Engineer: The target is the transcriptional regulator MraZ from Algimonas.

Target sequence: MFLSTSTNTIDAKGRTSVPSAFRDTVGDDAAIFVWPSMRGEFLEGGGKALMESIQCEIFDRVSDGSLSPEQAEAQQVMLLGEARRLGYDKTGRFVLPEAFRDHAALTDAATFVGLGNRFQIWNPAAHENRKAEMRERVKNTPLVMGIVRPS

Starting minibinder: GKKKKNLVPVPFFAEMPDGTMRMVVDIRFDKRTKKLSGKARDKEFHLKNPRIKRDLKRFLKRVLKRQGLSDKQIEKEIKKVIKQLKQ

The two are predicted to dock like this:
């Protein structure tokens, strides 16, 4: 599980670090898969297992008719076709491509946000603004914790 | 109809040496017969790379298992489609 939020610096060559908690989740593959979000100015990512699950999910949804072949192709191009495998060293260092840094408006720091089976990479100031917005949405929505079947 | 409404594309993006992901094969699954068929997407023959071949086989196993095929059926279909991709 990719959990917690942490902010790491980005150096002049575009190098930053994958948080140690995320590296524990990735394990021996020592790589993350990252793509520019279609939903905003942030990056989305995960491990190899996530990439494989996305492909399976697209196939399942076309098979059951909830996604047209044309819609599936668009998702494949914009998600899988834009994804990059980014290997990191034993201290978690990797180069974040310039196109990705541009998409997420990253300069000298990046905020890594764990979301369970996936994570996001944000401009730190933009993430703070996002948190205020999300806090307001949760205020008006039943909490997911009630979905855990205790009874 | 005569149309093949049961043919569903099976997406597979291969991991390239430079870290990019590319679609290198065109594979279909027939929902009625539970059979795979496939064709290399262009003249570049990517199945020379044993890593891409291994990743493709692993992915197809997952797809077919989720469709309810037995292990024996899965191995048969994967062997068949790999042969088709080499043509």
């Amino acid at each position: 599980m990719f959990l917690s939020t942490s902010t790491n610096t980005i150096d002049a060559k575009g190098r930053t670090s994958v948080p140690s908690a995320f590296r524990d989740t990735v394990g021996d593959d020592a790589a993350i898969f990252v793509w520019p979000s279609m939903r905003g100015e942030f990056l989305e990512g995960g491990g190899k297992a996530l990439m494989e699950s996305i492909q399976c999910e697209i196939f399942d949804r076309v098979s059951d008719g909830s996604l047209s072949p044309e819609q599936a192709e668009a998702q494949q191009v914009m998600l899988l076709g834009e994804a990059r495998r980014l290997g990191y060293d034993k201290t978690g260092r990797f180069v974040l491509p310039e196109a990705f840094r541009d998409h997420a408006a990253l300069t000298d720091a990046a905020t890594f946000v764990g979301l369970g089976n996936r994570f996001q990479i944000w401009n730190p100031a933009a993430h703070e603004n996002r948190k205020a917005e999300m806090r307001e949405r949760v205020k008006n929505t039943p909490l997911v914790m009630g979905i855990v079947r205790p009874s | 109809g005569k149309k093949k409404k049961n043919l569903v594309p099976v997406p597979f993006f291969a991991e390239m040496p430079d870290g990019t992901m590319r679609m290198v094969v065109d594979i279909r699954f027939d929902k009625r017969t539970k059979k795979l068929s496939g064709k290399a997407r262009d003249k570049e023959f990517h199945l020379k790379n044993p890593r891409i071949k291994r990743d493709l086989k692993r992915f197809l196993k997952r797809v077919l298992k989720r469709q309810g095929l037995s292990d024996k059926q899965i191995e048969k279909e994967i062997k068949k489609v790999i042969k088709q991709l080499k043509q």

Analyst: All the structures and binding outcomes here are computed predictions rather than measurements.

Engineer: The first round is Val63Ile, in the binder's first helix. What does it do?

Analyst: Val63 rests against the target's Phe59. With isoleucine, the design far outperforms the start in silico and becomes the current lead. Ile63 meets the same ring, and its extra carbon probably fills the space better. The gain comes even though binder Arg62 loses a salt bridge to target Glu52 and binder Arg66 loses contact with target Cys56.

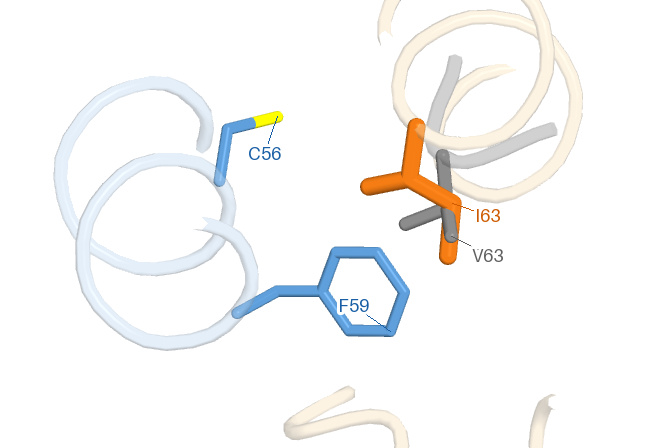
Val63Ile beside target Cys56 and Phe59, with the old side chain gray, the new one orange and target residues blue. These views use one predicted model apiece and draw its polar contacts as dashes; the text goes by what most predictions agree on, which may be fewer bonds.

Engineer: What about Gln67Asn, a turn further along that helix?

Analyst: Gln67 also leans on target Phe59. Predicted binding is weaker than the current lead's. Asparagine only grazes the ring, so it may simply be too short.

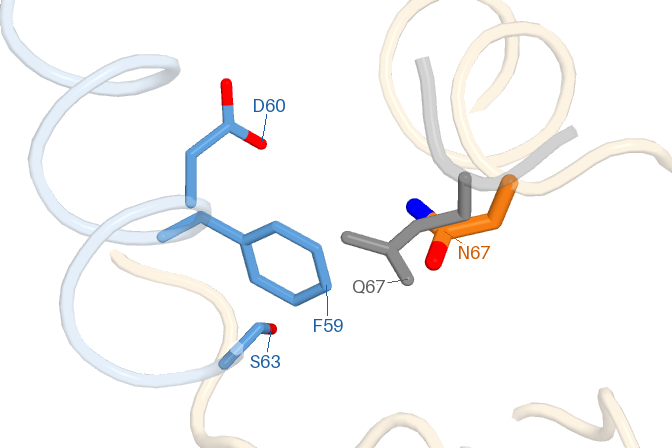
Gln67Asn with target Phe59, Asp60 and Ser63.

Engineer: And Glu15Gln, in the binder's second strand?

Analyst: Glu15 touches target Phe33 and forms salt bridges with target Lys48 and Arg85. The variant is a far poorer predicted binder. Gln15 still meets Phe33, and it contacts and hydrogen-bonds to Arg85, but the salt bridges are gone. A neutral amide seems unable to replace a negative charge between these basic residues.

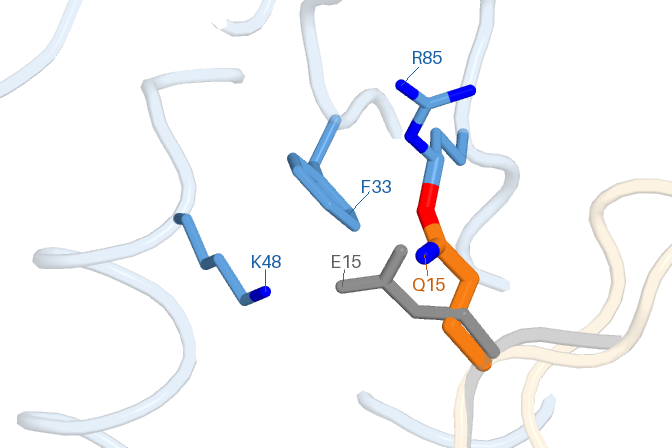
Glu15Gln with target Phe33, Lys48 and Arg85.

Engineer: How does Val8Leu fare in the first strand?

Analyst: Val8 sits against target Phe59, Val62 and Ser63. This swap underperforms in silico. Leucine keeps Phe59 and Ser63 but misses Val62. Binder Pro11 also comes away from target Gln55 and Ile58, and binder Lys31 no longer nestles against Ser63. The longer side chain may push this part of the binder out of place.

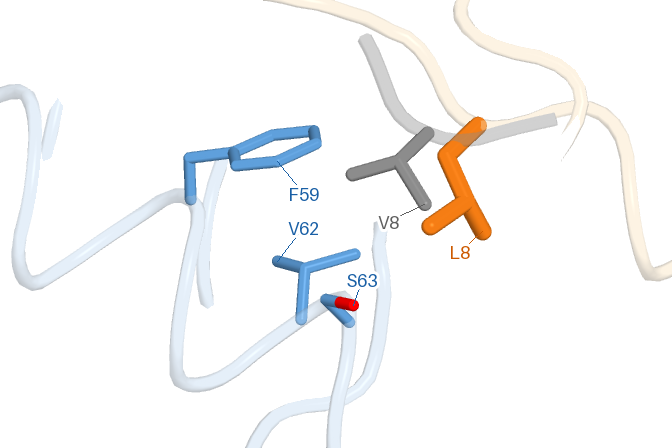
Val8Leu with target Phe59, Val62 and Ser63.

Engineer: Back at binder position 15, what happens with Glu15Tyr?

Analyst: It replaces the same glutamate that touches Phe33 and pairs with Lys48 and Arg85. Predicted binding is much weaker. Tyrosine lies against Arg85 alone, and binder Phe13 loses its backbone hydrogen bond to target Gln55. Both neutral replacements give up the salt bridges, which points to charge as the likely requirement.

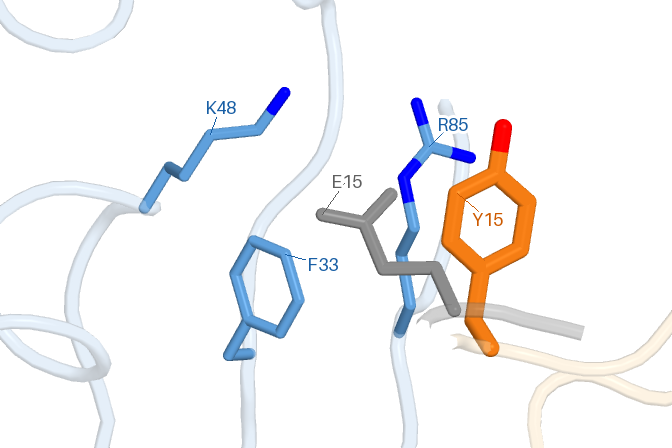
Glu15Tyr with target Phe33, Lys48 and Arg85.

Engineer: Gln67Glu keeps the side chain's length and adds a charge. How does it compare?

Analyst: The glutamine, again, contacts target Phe59. The variant falls far below the current lead in silico. Glu67 still reaches the ring, so length alone is not enough. A carboxylate is plausibly costly to hold against a hydrophobic surface, especially with the target's acidic Asp60 nearby.

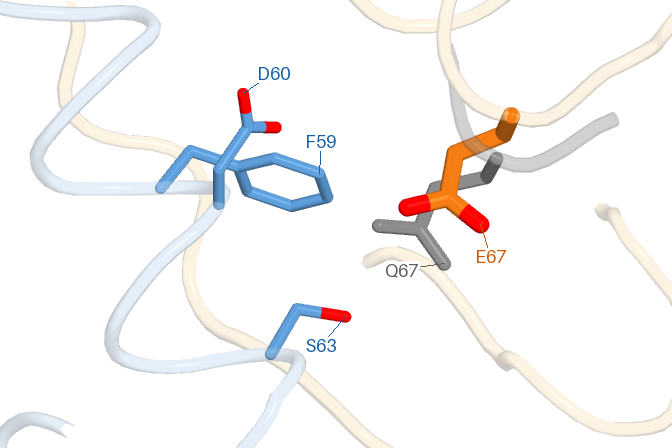
Gln67Glu with target Phe59, Asp60 and Ser63.

Engineer: What comes of Pro11Leu, in a binder loop?

Analyst: Pro11 tucks against target Gln55, Ile58, Phe59 and Gln76. The leucine version is a poorer predicted binder. Its backbone hydrogen-bonds to Gln55 and Gln76, but its side chain rests only on Gln76. Binder Pro9 picks up target Pro69, Ala72 and Glu73, while binder Val8 leaves Ser63, Glu15 leaves Phe33, and Phe13 loses its bond to Gln55. The loop appears to resettle, suggesting that proline's rigid ring holds it in a better-fitting shape.

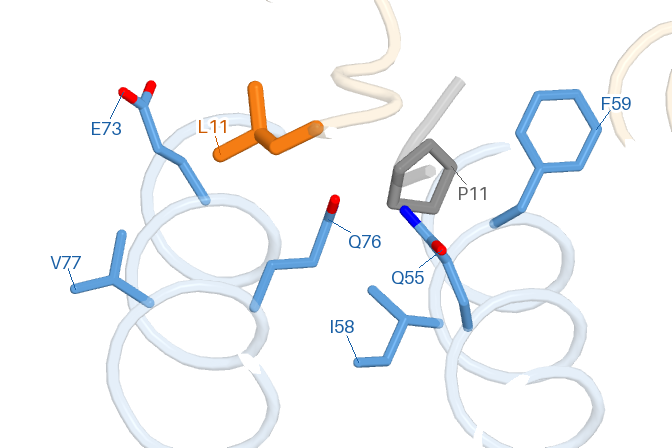
Pro11Leu with target Gln55, Ile58, Phe59 and Gln76.

Engineer: What does Arg62His do in the first helix?

Analyst: In the current lead, Arg62 hydrogen-bonds to target Ser53 and touches target Cys56. Predicted binding drops sharply. Histidine keeps Cys56 without the hydrogen bond, and binder Pro11 loses contact with target Gln55. The stiff ring may fit awkwardly here, though the contacts do not establish the cause.

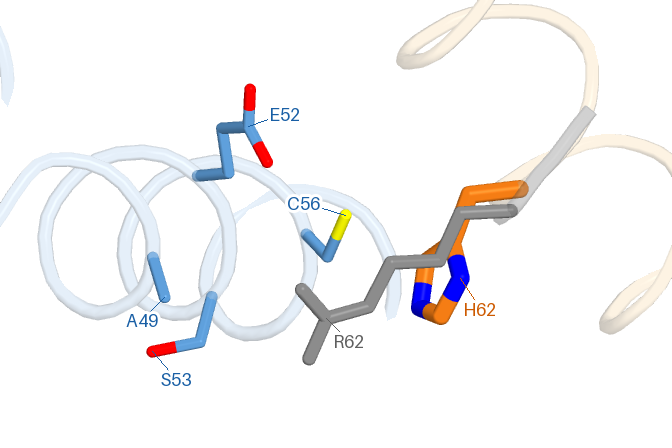
Arg62His with target Glu52, Ser53 and Cys56.

Engineer: And Arg62Asn, replacing that same contact with Ser53 and Cys56?

Analyst: It performs about the same in silico, and the current lead stays. Asn62 lacks the Ser53 bond and hardly reaches Cys56, while binder Val10 leaves target Phe59. Arginine's contacts therefore look dispensable, and histidine's penalty more likely comes from something about histidine itself.

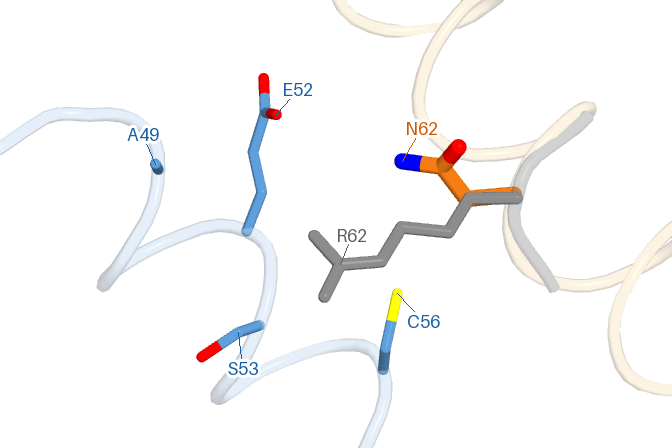
Arg62Asn with target Glu52, Ser53 and Cys56.

Engineer: Gly19Trp puts a large side chain in the binder's third strand. What follows?

Analyst: Gly19 makes a backbone-to-backbone hydrogen bond with target Arg85. The swap underperforms in silico. Tryptophan keeps that bond and adds side-chain contact with Arg85, so the contacts don't explain the decline. Perhaps the backbone needs a conformation that glycine adopts more easily.

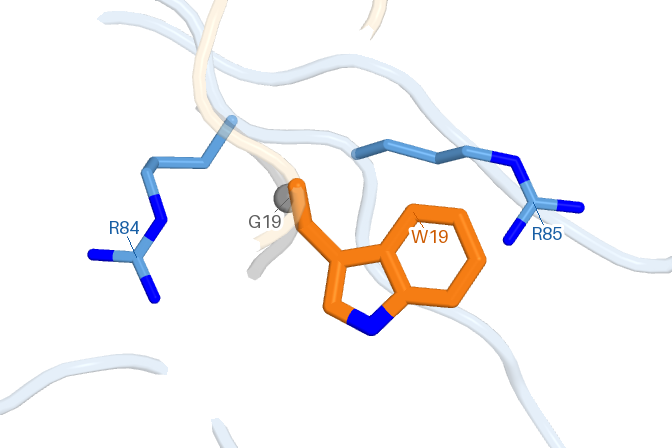
Gly19Trp with target Arg84 and Arg85.

Engineer: What about Phe59Leu, at the binder's own Phe59?

Analyst: That ring, on the first helix, presses against target Gln55 and Cys56. The leucine design is a better predicted binder and becomes the current lead, carrying Ile63 with it. Leu59 touches only Gln55, while neighbouring binder Arg58 gains contact with target Glu52. A smaller hydrophobic side chain may let the two helices settle together more comfortably.

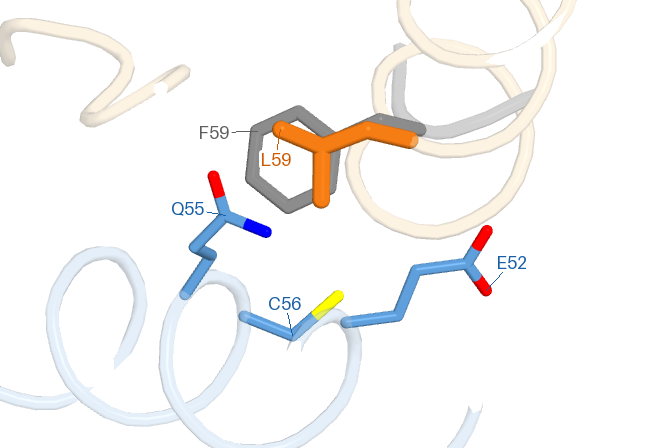
Phe59Leu in the binder, with target Glu52, Gln55 and Cys56.

Engineer: How does Ala40Asp turn out, in the binder's fifth strand?

Analyst: Ala40 has no consistent contact with the target. Predicted binding is weaker with aspartate, which makes none either. Elsewhere, binder Phe13 loses its bond to target Gln55, and binder Arg62 shifts its packing from target Ser53 to Glu52. Binder Asp55 approaches the like-charged Glu52, although binder Arg51 moves away from the like-charged target Arg85. The effect is presumably indirect: aspartate is poorly suited to strands and may disturb the binder's fold.

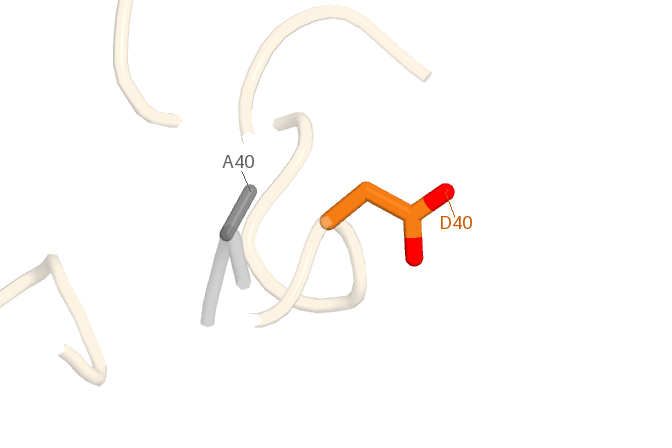
Ala40Asp, with the old binder laid onto the new pose and no target residue close enough to draw.

Engineer: And Ser70Thr, in the loop after the first helix?

Analyst: Ser70 does not steadily touch the target. Predicted binding is essentially unchanged, and the swap is not kept. Threonine also stays clear of the target, so its extra methyl probably has little to act on.

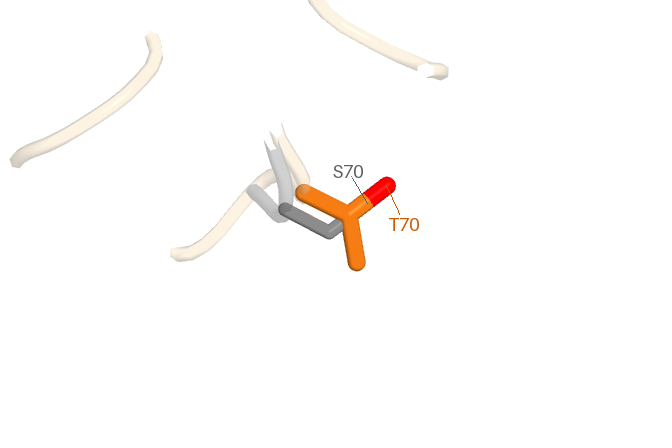
Ser70Thr, with no target residue close enough to draw.

Engineer: What happens with Phe13Tyr, in the loop near Pro11?

Analyst: Phe13 lies against target Gln76, Leu80 and Gly81, and its backbone hydrogen-bonds to target Gln55. The variant is about as good a predicted binder as the current lead, which stays. Tyrosine preserves all those contacts, and its hydroxyl apparently finds no new partner.

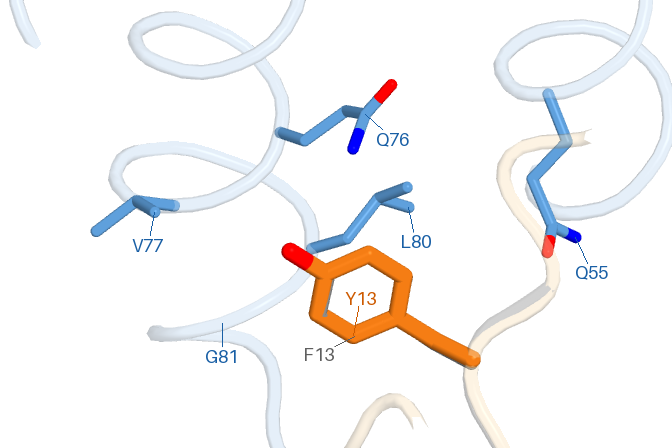
Phe13Tyr with target Gln55, Gln76, Leu80 and Gly81.

Engineer: How about Phe13Trp?

Analyst: It replaces the same ring on Gln76, Leu80 and Gly81. This design outperforms the current lead in silico and takes its place. Trp13 keeps that packing and the backbone bond to Gln55, and adds a hydrogen bond to Gln76. Binder Leu59 also gains target Cys56, while binder Met21 loses target Ala83. The indole likely helps by pairing a broad hydrophobic face with a well-placed hydrogen-bond donor.

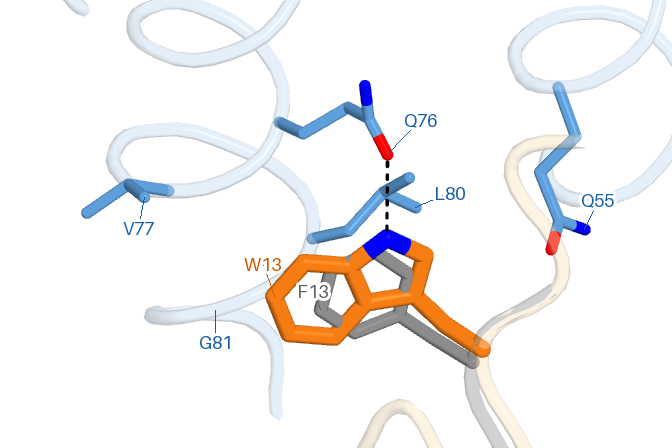
Phe13Trp with target Gln55, Gln76, Leu80 and Gly81.

Engineer: What does Met21Phe do in the third strand?

Analyst: Met21 now touches target Met51. Predicted binding stays about level, so methionine remains. Phenylalanine keeps Met51 and also reaches target Phe33, Ala83 and Arg84. However, binder Glu15 trades its packing on Phe33 for packing on Arg85, and binder Leu59 leaves Cys56. The gains and losses may cancel.

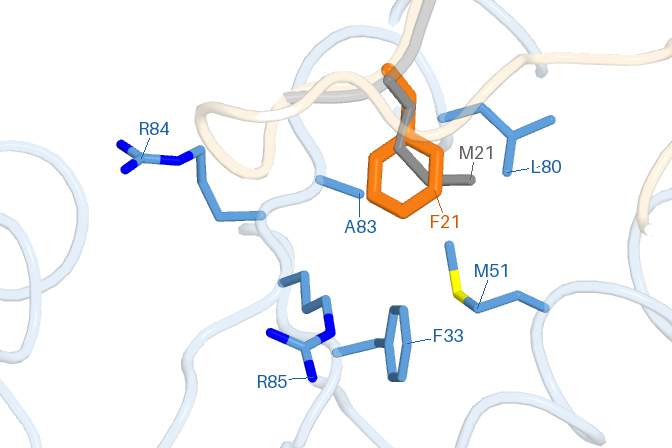
Met21Phe with target Phe33, Met51, Ala83 and Arg84.

Engineer: And the charge reversal Lys79Glu, in the binder's second helix?

Analyst: Lys79 makes no lasting contact with the target. The variant roughly matches the current lead in silico and is not carried forward. Glu79 makes none either, and binder Leu59 again loses Cys56. This position is probably too remote for its charge to matter much.

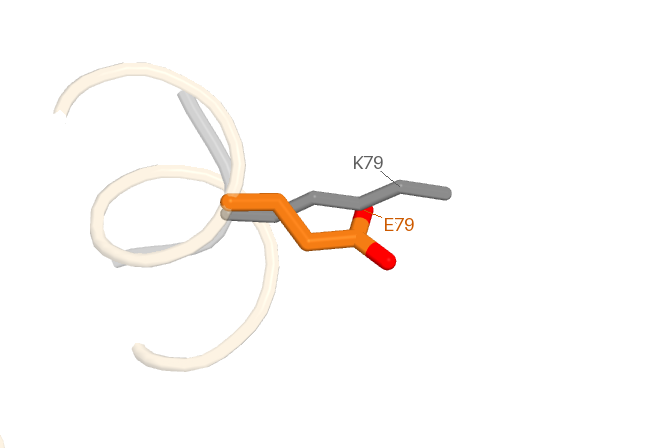
Lys79Glu, with no target residue close enough to draw.

Engineer: Which design comes out best overall?

Analyst: The one with Phe13Trp/Phe59Leu/Val63Ile. It is a far better predicted binder than the start, and its interface is modelled with confidence.

Final sequence: GKKKKNLVPVPFWAEMPDGTMRMVVDIRFDKRTKKLSGKARDKEFHLKNPRIKRDLKRLLKRILKRQGLSDKQIEKEIKKVIKQLKQ

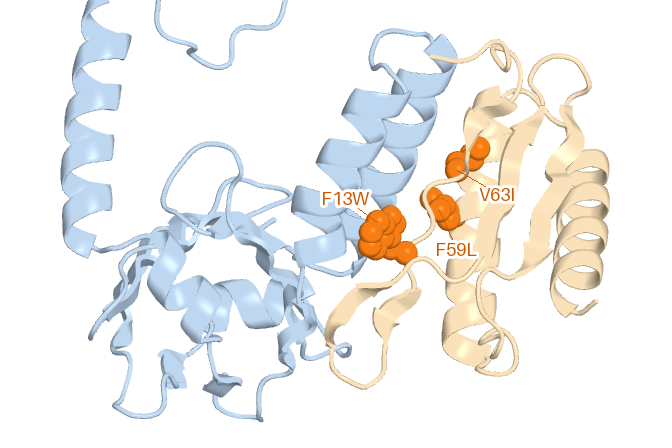
The whole final complex, with the target pale blue, the binder pale orange and the side chains that differ from the start as orange spheres.

Engineer: So what does this target want from a binder?

Analyst: The predictions favor a close-fitting cover around target Phe59, supplied by binder Val8, Val10, Pro11, Phe29, Ile63 and Gln67. Within that group, they prefer compact valine at 8, rigid proline at 11, isoleucine over valine at 63, and a long, neutral side chain at 67. Beside it, leucine at binder position 59 suits target Gln55 and Cys56 better than phenylalanine. Position 13 does best with tryptophan, an aromatic that can cover target Leu80 and Gly81 while hydrogen-bonding to Gln76.

On the polar side, the predictions favor a negative charge at binder position 15, between target Lys48 and Arg85, and glycine at 19, where the backbones meet. Binder Asp55, Arg58 and Arg66 form further modelled salt bridges with target Lys48, Glu52 and Asp60, respectively, though no round tests them.

The changes to avoid, going by the predictions, are neutralizing binder position 15, shortening or acidifying 67, and placing leucine at 8 or 11, tryptophan at 19, histidine at 62 or aspartate at 40. Positions 21, 70 and 79 tolerate the swaps tried, and 62 accepts asparagine. Extra contacts alone do not ensure stronger predicted binding, and the favored side chains seem to be those that fit without displacing their neighbours.